Nanobody mutants against Paraglaciecola YfcL

A helical histidine, with a glycine beside it and another about a turn away, marks the binding site on the YfcL protein of Paraglaciecola. Every structure and binding effect described here is computed, and nothing is measured.

Target sequence: MTITTIVEHAETYFSDVVDKGSDQQLFIAGYLHGHFSLVLATVAQQNMQSVEQFKAVLLASLENAFAKQELELQDQIETKTLVDQLFSLESVLA

Starting nanobody: QVQLVESGGGLVQVGGSLRLSCVVSGSVPSFIQMGWYRQAPGKRREMVADIFDSGITYYAGSVKGRFTISRDNAKKTSYLQMNNVKPEDTGVYYCRLLGESLYWGQGTQVTVSS

In silico complex, binder last:
């Protein structure tokens, strides 16, 4: 599994949510999409190749934002759950 | 030193229109995602609309088709055009910027009256 494949899967998910997501799904996906884009720029700058490192940097970016109390606890949980789901999909014949 | 300043809020009649602006002052190296959130009395802050540097937009279902988010990168500004407003749109509207860091504005009050 490559970072490129993860990015493609995530972008497909974001597009689906834009098309047919509930209000809560739109909120969580839009929030995650922003951090995903920020972290992807870092990944490209550092020529990162590890999916595990990419996920770790993404989670760190989110935890830093959560520490600023932007999201209620339930929204934080849902965001992290979505990260796990997106990265797990690379192992499931997508 | 980075500040987000909202303007354009105020009193608007049901069915009317209002345009909110958010100007970013200070030096920000990137503008990945700009957005508008709102908070009504007794409710949690909710997303209204987001726009990415790629042009991708997100809208809450309650505003889809009525509100339009746009951005002018040269002016470091995002806009929220609010059309056909409803009483449910009443609240404080906050500008949000995700760049190298996350920034919030102070908020601007929108009150929809009959």
């Amino acid at each position: 599994m490559t970072i490129t494949t993860i990015v493609e899967h995530a972008e497909t998910y974001f597009s689906d949510v834009v098309d047919k997501g509930s209000d809560q799904q739109l909120f969580i996906a839009g929030y995650l999409h922003g951090h995903f884009s920020l972290v992807l720029a870092t990944v490209a700058q550092q020529n990162m190749q590890s999916v595990e490192q990419f996920k770790a940097v993404l989670l760190a970016s989110l935890e830093n934002a959560f520490a600023k109390q932007e999201l209620e606890l339930q929204d934080q949980i849902e965001t992290k759950t979505l990260v796990d789901q997106l990265f797990s999909l690379e192992s499931v014949l997508a | 030193q980075v500040q987000l300043v909202e303007s354009g809020g105020g009193l608007v009649q049901v069915g009317g229109s209002l345009r909110l602006s958010c100007v970013v002052s200070g030096s920000v190296p990137s503008f990945i995602q700009m957005g508008w959130y709102r908070q009504a009395p007794g409710k949690r802050r909710e997303m209204v609309a987001d726009i990415f540097d790629s042009g991708i937009t997100y809208y809450a279902g309650s505003v889809k088709g009525r509100f339009t988010i746009s951005r002018d990168n040269a002016k470091k500004t995002s806009y929220l055009q609010m059309n056909n407003v409803k009483p449910e749109d009443t609240g404080v509207y906050y500008c949000r910027l995700l760049g190298e860091s996350l920034y919030w504005g102070q908020g601007t009050q929108v009150t929809v009256s009959s």

Numbering runs sequentially along each chain, without an antibody scheme. That histidine, target His33, meets Phe52, Ile56 and Tyr58 of the binder's CDR2 loop. CDR1 hydrogen-bonds to the backbone of target Gly30, and CDR3 covers target Tyr31, Gly34, His35 and Glu70. In the binder's framework, Tyr37 and Met47 rest against target Phe27, while Arg44 forms salt bridges with target Glu72 and Asp75. All changes are in the binder.

1. Changing glutamine 33 to isoleucine and phenylalanine 52 to tryptophan is predicted to weaken binding greatly, so the starting design stays. Binder Gln33 originally hydrogen-bonds to the target's Gly30 backbone, and Phe52 lies against target His33 and Gly34. The mutant cannot be placed reliably. Isoleucine's side chain cannot make that bond, and tryptophan may be too bulky.

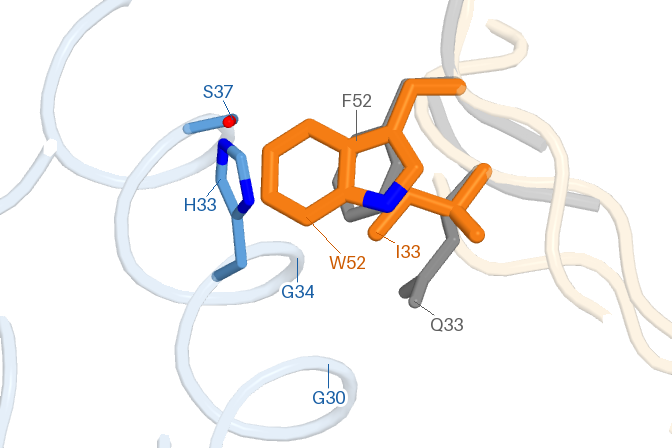
Glutamine 33 to isoleucine and phenylalanine 52 to tryptophan, overlaid on the earlier pose, with old side chains gray, new ones orange and target Gly30, His33 and Gly34 blue. Only one of the repeated predictions is pictured each time, with dashes for its possible hydrogen bonds; the text follows the consensus of the predictions, so the two can differ.

2. Changing tyrosine 59 to arginine and leucine 102 to isoleucine is predicted to improve binding, and both changes carry forward. Position 59 in CDR2 only grazes target Leu26 either way. In CDR3, Ile102 keeps contact with target Glu70 and adds Ala65, while binder Ser101 gains a hydrogen bond to target Lys68. CDR3 therefore seems the likelier source of the gain.

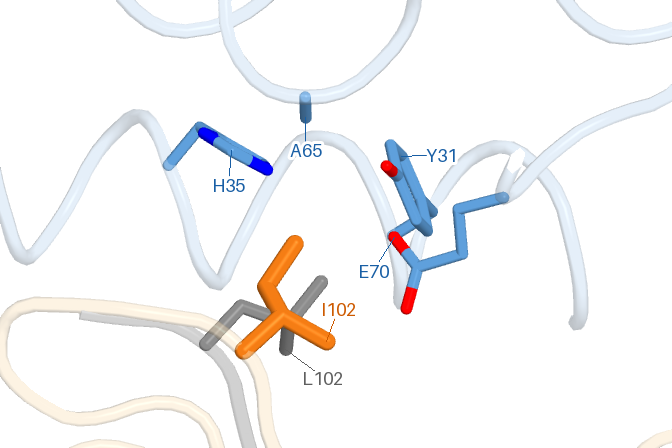
Leucine 102 to isoleucine, beside target Ala65 and Glu70.

3. With tyrosine 58 to leucine and leucine 98 to isoleucine, the mutant is a far poorer predicted binder than the best design so far. Binder Tyr58 ordinarily spans target Val18, Leu26, Ala29, Gly30 and His33, hydrogen-bonding to the histidine, while Leu98 covers target Gly34. No dependable complex emerges, plausibly because leucine lacks tyrosine's ring and hydroxyl, though either change could contribute.

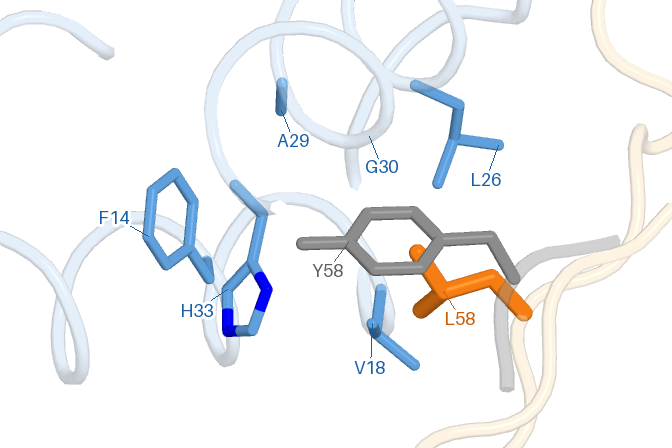
Tyrosine 58 to leucine, among target Val18, Leu26 and His33.

4. Changing isoleucine 56 to arginine and isoleucine 102 to valine is predicted to impair binding. Arg56 still meets target His33 and adds a salt bridge to target Glu11, but the shorter Val102 loses target Ala65. Binder Tyr58 and Ser101 also let go of target Leu26 and Lys68, respectively. The new charge pair apparently fails to offset these losses.

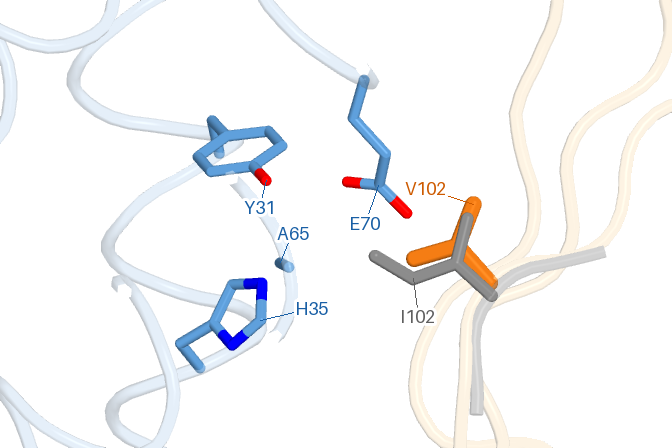
Isoleucine 102 to valine, near target Ala65 and Glu70.

5. The mutant with glycine 99 to alanine and isoleucine 102 to threonine comes out ahead in the prediction and becomes the best design so far. Ala99, like glycine, only brushes target Leu38. Thr102 hydrogen-bonds to target Glu70, and binder Leu98 reaches target His35, although binder Ser101 and Trp104 lose their hydrogen bonds to the target. A hydroxyl may suit the carboxylate better than a purely nonpolar side chain does.

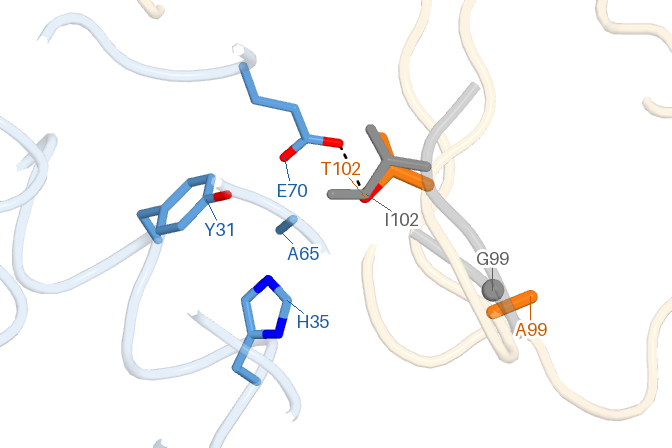
Glycine 99 to alanine and isoleucine 102 to threonine, with target His35 and Glu70.

6. Changing phenylalanine 52 to isoleucine and tyrosine 58 to leucine is predicted to weaken binding sharply. Ile52 trades target His33 and Gly34 for Phe14, and Leu58 retains only target Leu26. Binder Ile56 also leaves the histidine, and Arg44 loses its salt bridge to target Glu72. Without the two rings, CDR2 appears to slip from its seat.

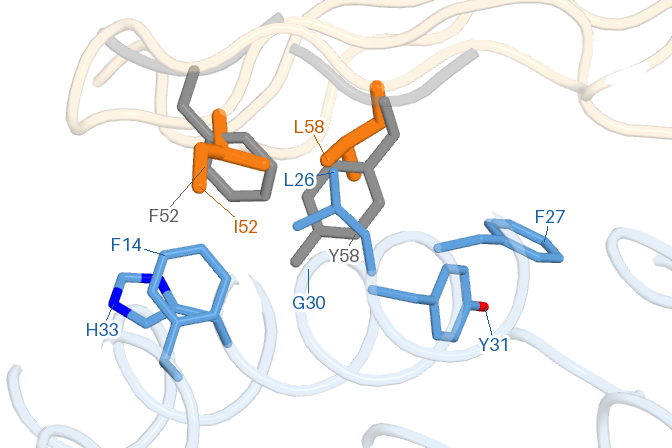
Phenylalanine 52 to isoleucine and tyrosine 58 to leucine near target Phe14, Leu26 and His33, with the old binder overlaid on the new pose.

7. Tyrosine 58 to asparagine, paired with arginine 96 to phenylalanine, gives a much poorer predicted binder. Its position on the target is uncertain. Asparagine is probably too short to replace the tyrosine's broad contact, and phenylalanine cannot reproduce the salt bridge from binder Arg96 to target Glu70.

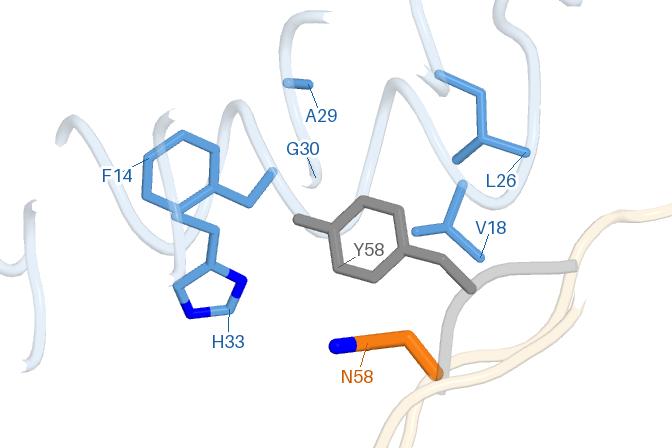
Tyrosine 58 to asparagine, among target Val18, Gly30 and His33.

8. Changing isoleucine 32 to methionine and threonine 102 to lysine is predicted to impair binding severely. Beforehand, Ile32 in CDR1 leans on target Ser37 and Leu38, and Thr102 bonds to target Glu70. Lysine could in principle pair with that glutamate, but the mutant has no trustworthy placement, so contacts cannot settle the cause.

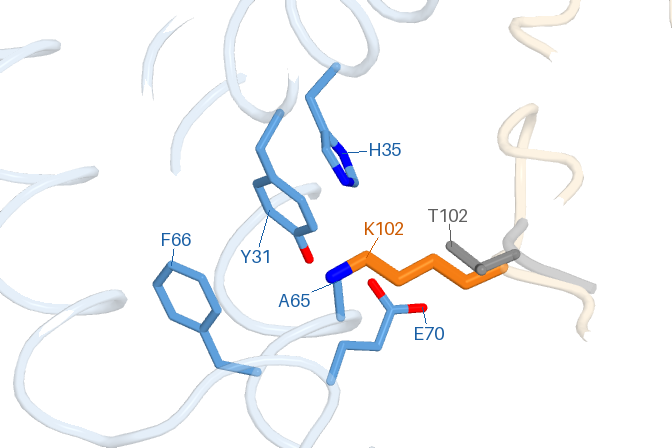
Threonine 102 to lysine, overlaid on the earlier pose near target Tyr31, Phe66 and Glu70.

9. Changing isoleucine 32 to glycine and serine 101 to aspartate leaves predicted binding about level, and neither change is kept. Gly32 gives up target Ser37 and Leu38, while Asp101 forms a salt bridge with target Lys68. Binder Leu98 picks up target Leu38, and Trp104 bonds to target Glu70, so gains and losses may cancel.

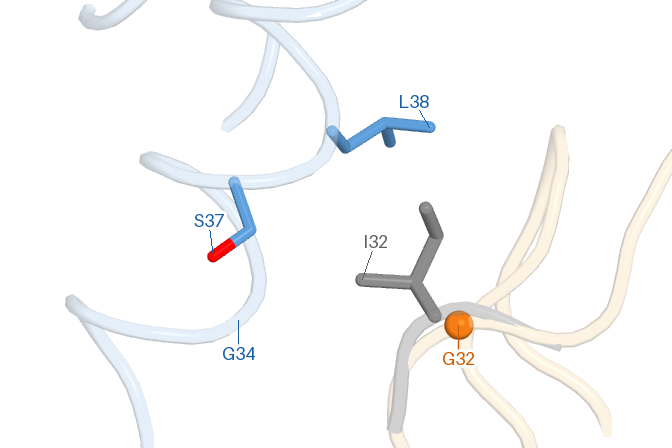
Isoleucine 32 to glycine, beside target Ser37 and Leu38.

10. With leucine 98 to histidine and glutamate 100 to methionine, the mutant comes out far behind in the prediction. His98 keeps target Gly34 and His35 and adds Leu38, while Met100 finds no lasting partner. Binder Arg96 loses its salt bridge, and Ile32 loses target Ser37. Burying a polar ring may be costly, but the contacts alone do not explain the drop.

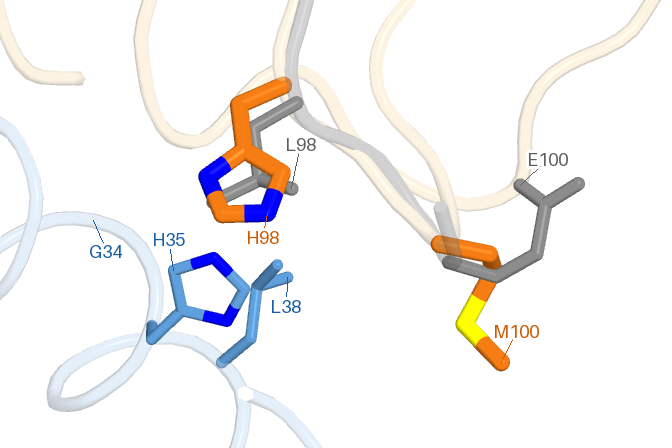
Leucine 98 to histidine and glutamate 100 to methionine, with target Gly34, His35 and Leu38.

11. Changing glutamine 33 to leucine and phenylalanine 52 to leucine is predicted to weaken binding greatly. Leu33 touches target Gly34 but cannot bond to the Gly30 backbone, and Leu52 holds only target His33. Aliphatic contact seems a poor substitute for the amide and ring together.

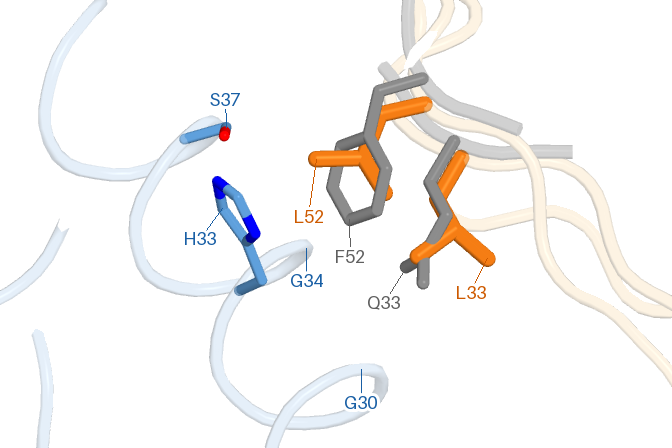
Glutamine 33 to leucine and phenylalanine 52 to leucine, facing target Gly30, His33 and Gly34.

12. The mutant carrying isoleucine 32 to methionine and glutamine 33 to glutamate is a far poorer predicted binder. Met32 keeps only target Ser37, and Glu33 loses the bond to target Gly30. Binder Ile56, Tyr58 and Arg96 also shed interactions. Charged glutamate has glutamine's shape but cannot donate a hydrogen bond to a backbone carbonyl, which may underlie the loss.

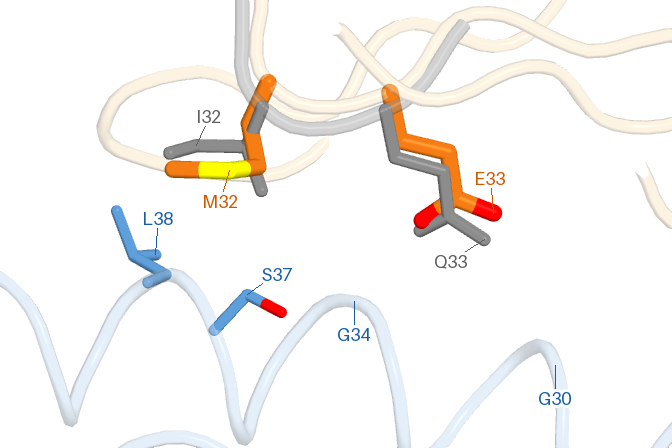
Isoleucine 32 to methionine and glutamine 33 to glutamate, with target Gly30, Ser37 and Leu38.

13. Changing phenylalanine 52 to asparagine and isoleucine 56 to glycine is predicted to impair binding heavily. Asn52 hydrogen-bonds to target His33, but the ring's cover of that histidine and its neighbouring glycine is gone, and Gly56 makes no stable contact. Despite added contacts elsewhere, the histidine seems to need nonpolar surroundings.

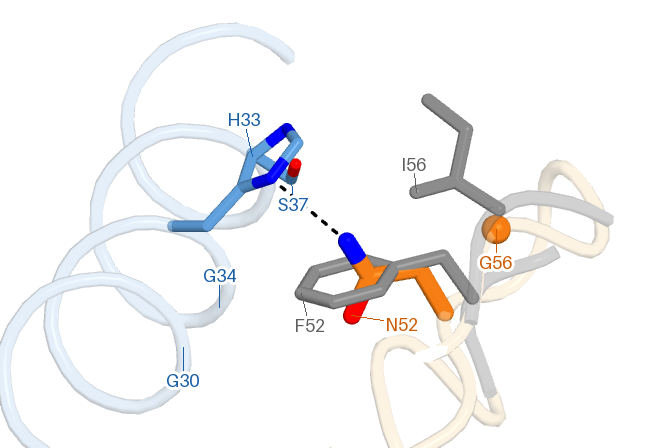
Phenylalanine 52 to asparagine and isoleucine 56 to glycine, around target His33 and Gly34.

14. Arginine 59 to tryptophan, together with serine 101 to glutamate, comes out behind in the prediction. Trp59 remains at the fringe of target Leu26, while Glu101 turns a glancing contact with target Lys68 into a salt bridge. These contacts offer no clear reason for the decline.

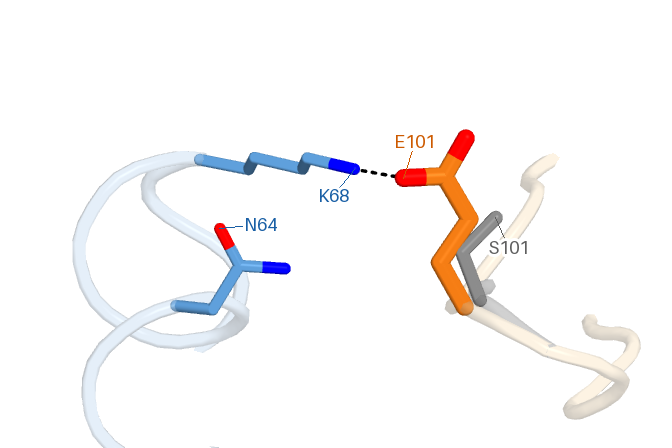
Serine 101 to glutamate, near target Asn64 and Lys68.

15. Changing arginine 59 to tyrosine and leucine 98 to phenylalanine is predicted to strengthen binding, and both changes are kept. The restored Tyr59 still only skims target Leu26, whereas Phe98 covers target Gly34 and His35 and extends to Leu38. Binder Arg96 loses its salt bridge and Ile32 loses target Ser37, just as in mutant 10. Such similar contacts with opposite outcomes suggest that a nonpolar ring matters here, although the accompanying changes differ.

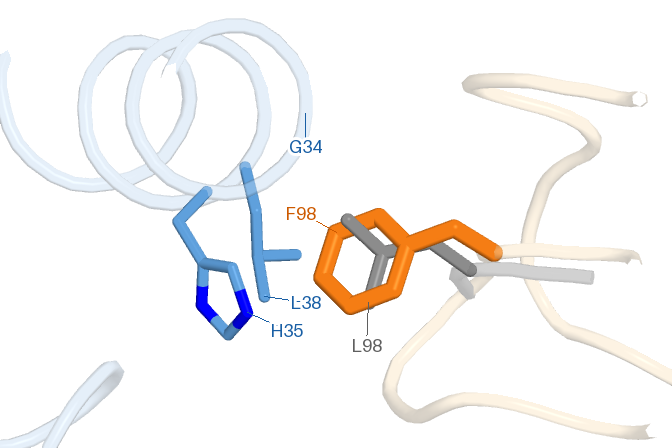
Leucine 98 to phenylalanine, with target Gly34, His35 and Leu38.

16. With arginine 96 to tyrosine and threonine 102 to serine, the mutant is a poorer predicted binder. Tyr96 loses the arginine's faint contact with target Tyr31 and Glu70, while Ser102 preserves the hydrogen bond to that glutamate. Binder Phe52 shifts from target Gly34 to Gly30, hinting at a subtly altered fit.

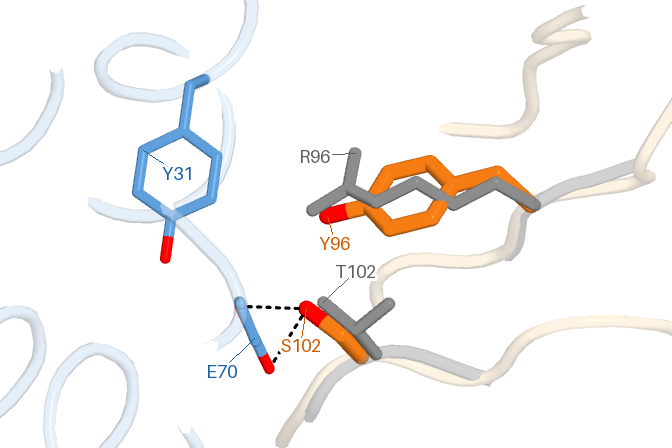
Arginine 96 to tyrosine and threonine 102 to serine, beside target Tyr31 and Glu70.

17. Changing isoleucine 32 to tyrosine and threonine 57 to valine is predicted to weaken binding greatly. Tyr32 loses target Leu38, and binder Phe31 moves onto target Ser37 and Leu38. Position 57 in CDR2 hardly reaches target Val18 either way. CDR1 may be rearranging around the larger residue, though the size of the loss is unexplained.

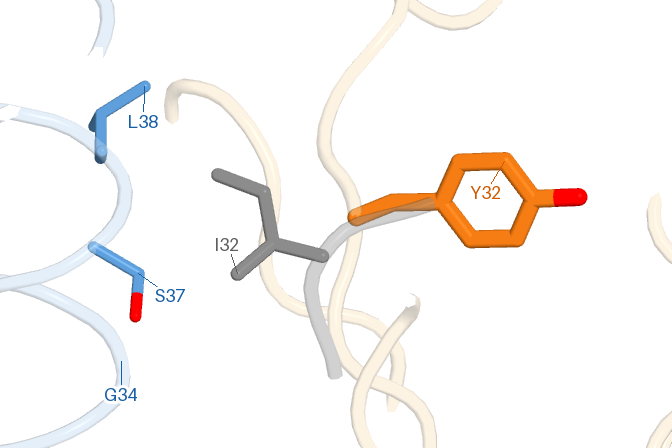
Isoleucine 32 to tyrosine, near target Ser37 and Leu38.

The best design overall is mutant 15, a far better predicted binder than the start, with a confidently modelled interface. Its net changes all lie in CDR3: leucine 98 to phenylalanine, glycine 99 to alanine and leucine 102 to threonine.

Final nanobody: QVQLVESGGGLVQVGGSLRLSCVVSGSVPSFIQMGWYRQAPGKRREMVADIFDSGITYYAGSVKGRFTISRDNAKKTSYLQMNNVKPEDTGVYYCRLFAESTYWGQGTQVTVSS

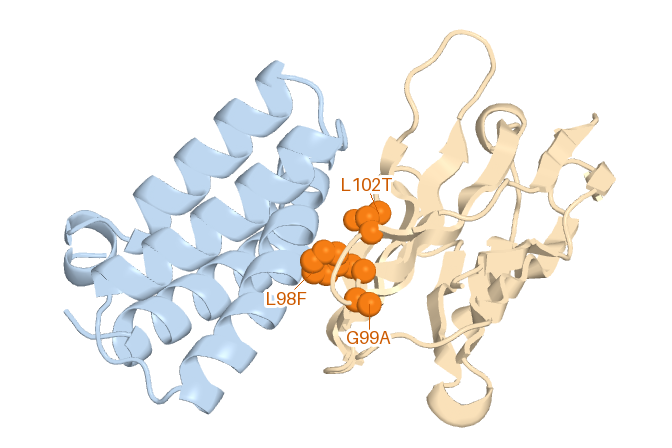
The final complex, with the target pale blue, the binder pale orange and side chains that differ from the start as orange spheres.

Because the changes come in pairs, preferences at single positions remain inferences. The predictions favor aromatic Phe52 and Tyr58, with nonpolar Ile56, around target His33, where the nearby glycines leave room for rings. They also favor a hydrogen-bond donor, binder Gln33, facing the target's Gly30 backbone. In CDR3 they prefer a nonpolar ring at 98 over target Gly34, His35 and Leu38, and threonine at 102 bonded to target Glu70. Framework residues Tyr37, Arg44 and Met47 also carry the interface, but their alternatives are untested. The predictions argue against replacing the rings at binder positions 52 and 58, removing the donor at 33 or making 98 polar, and mutants with added salt bridges from 56 or 101 show no net benefit.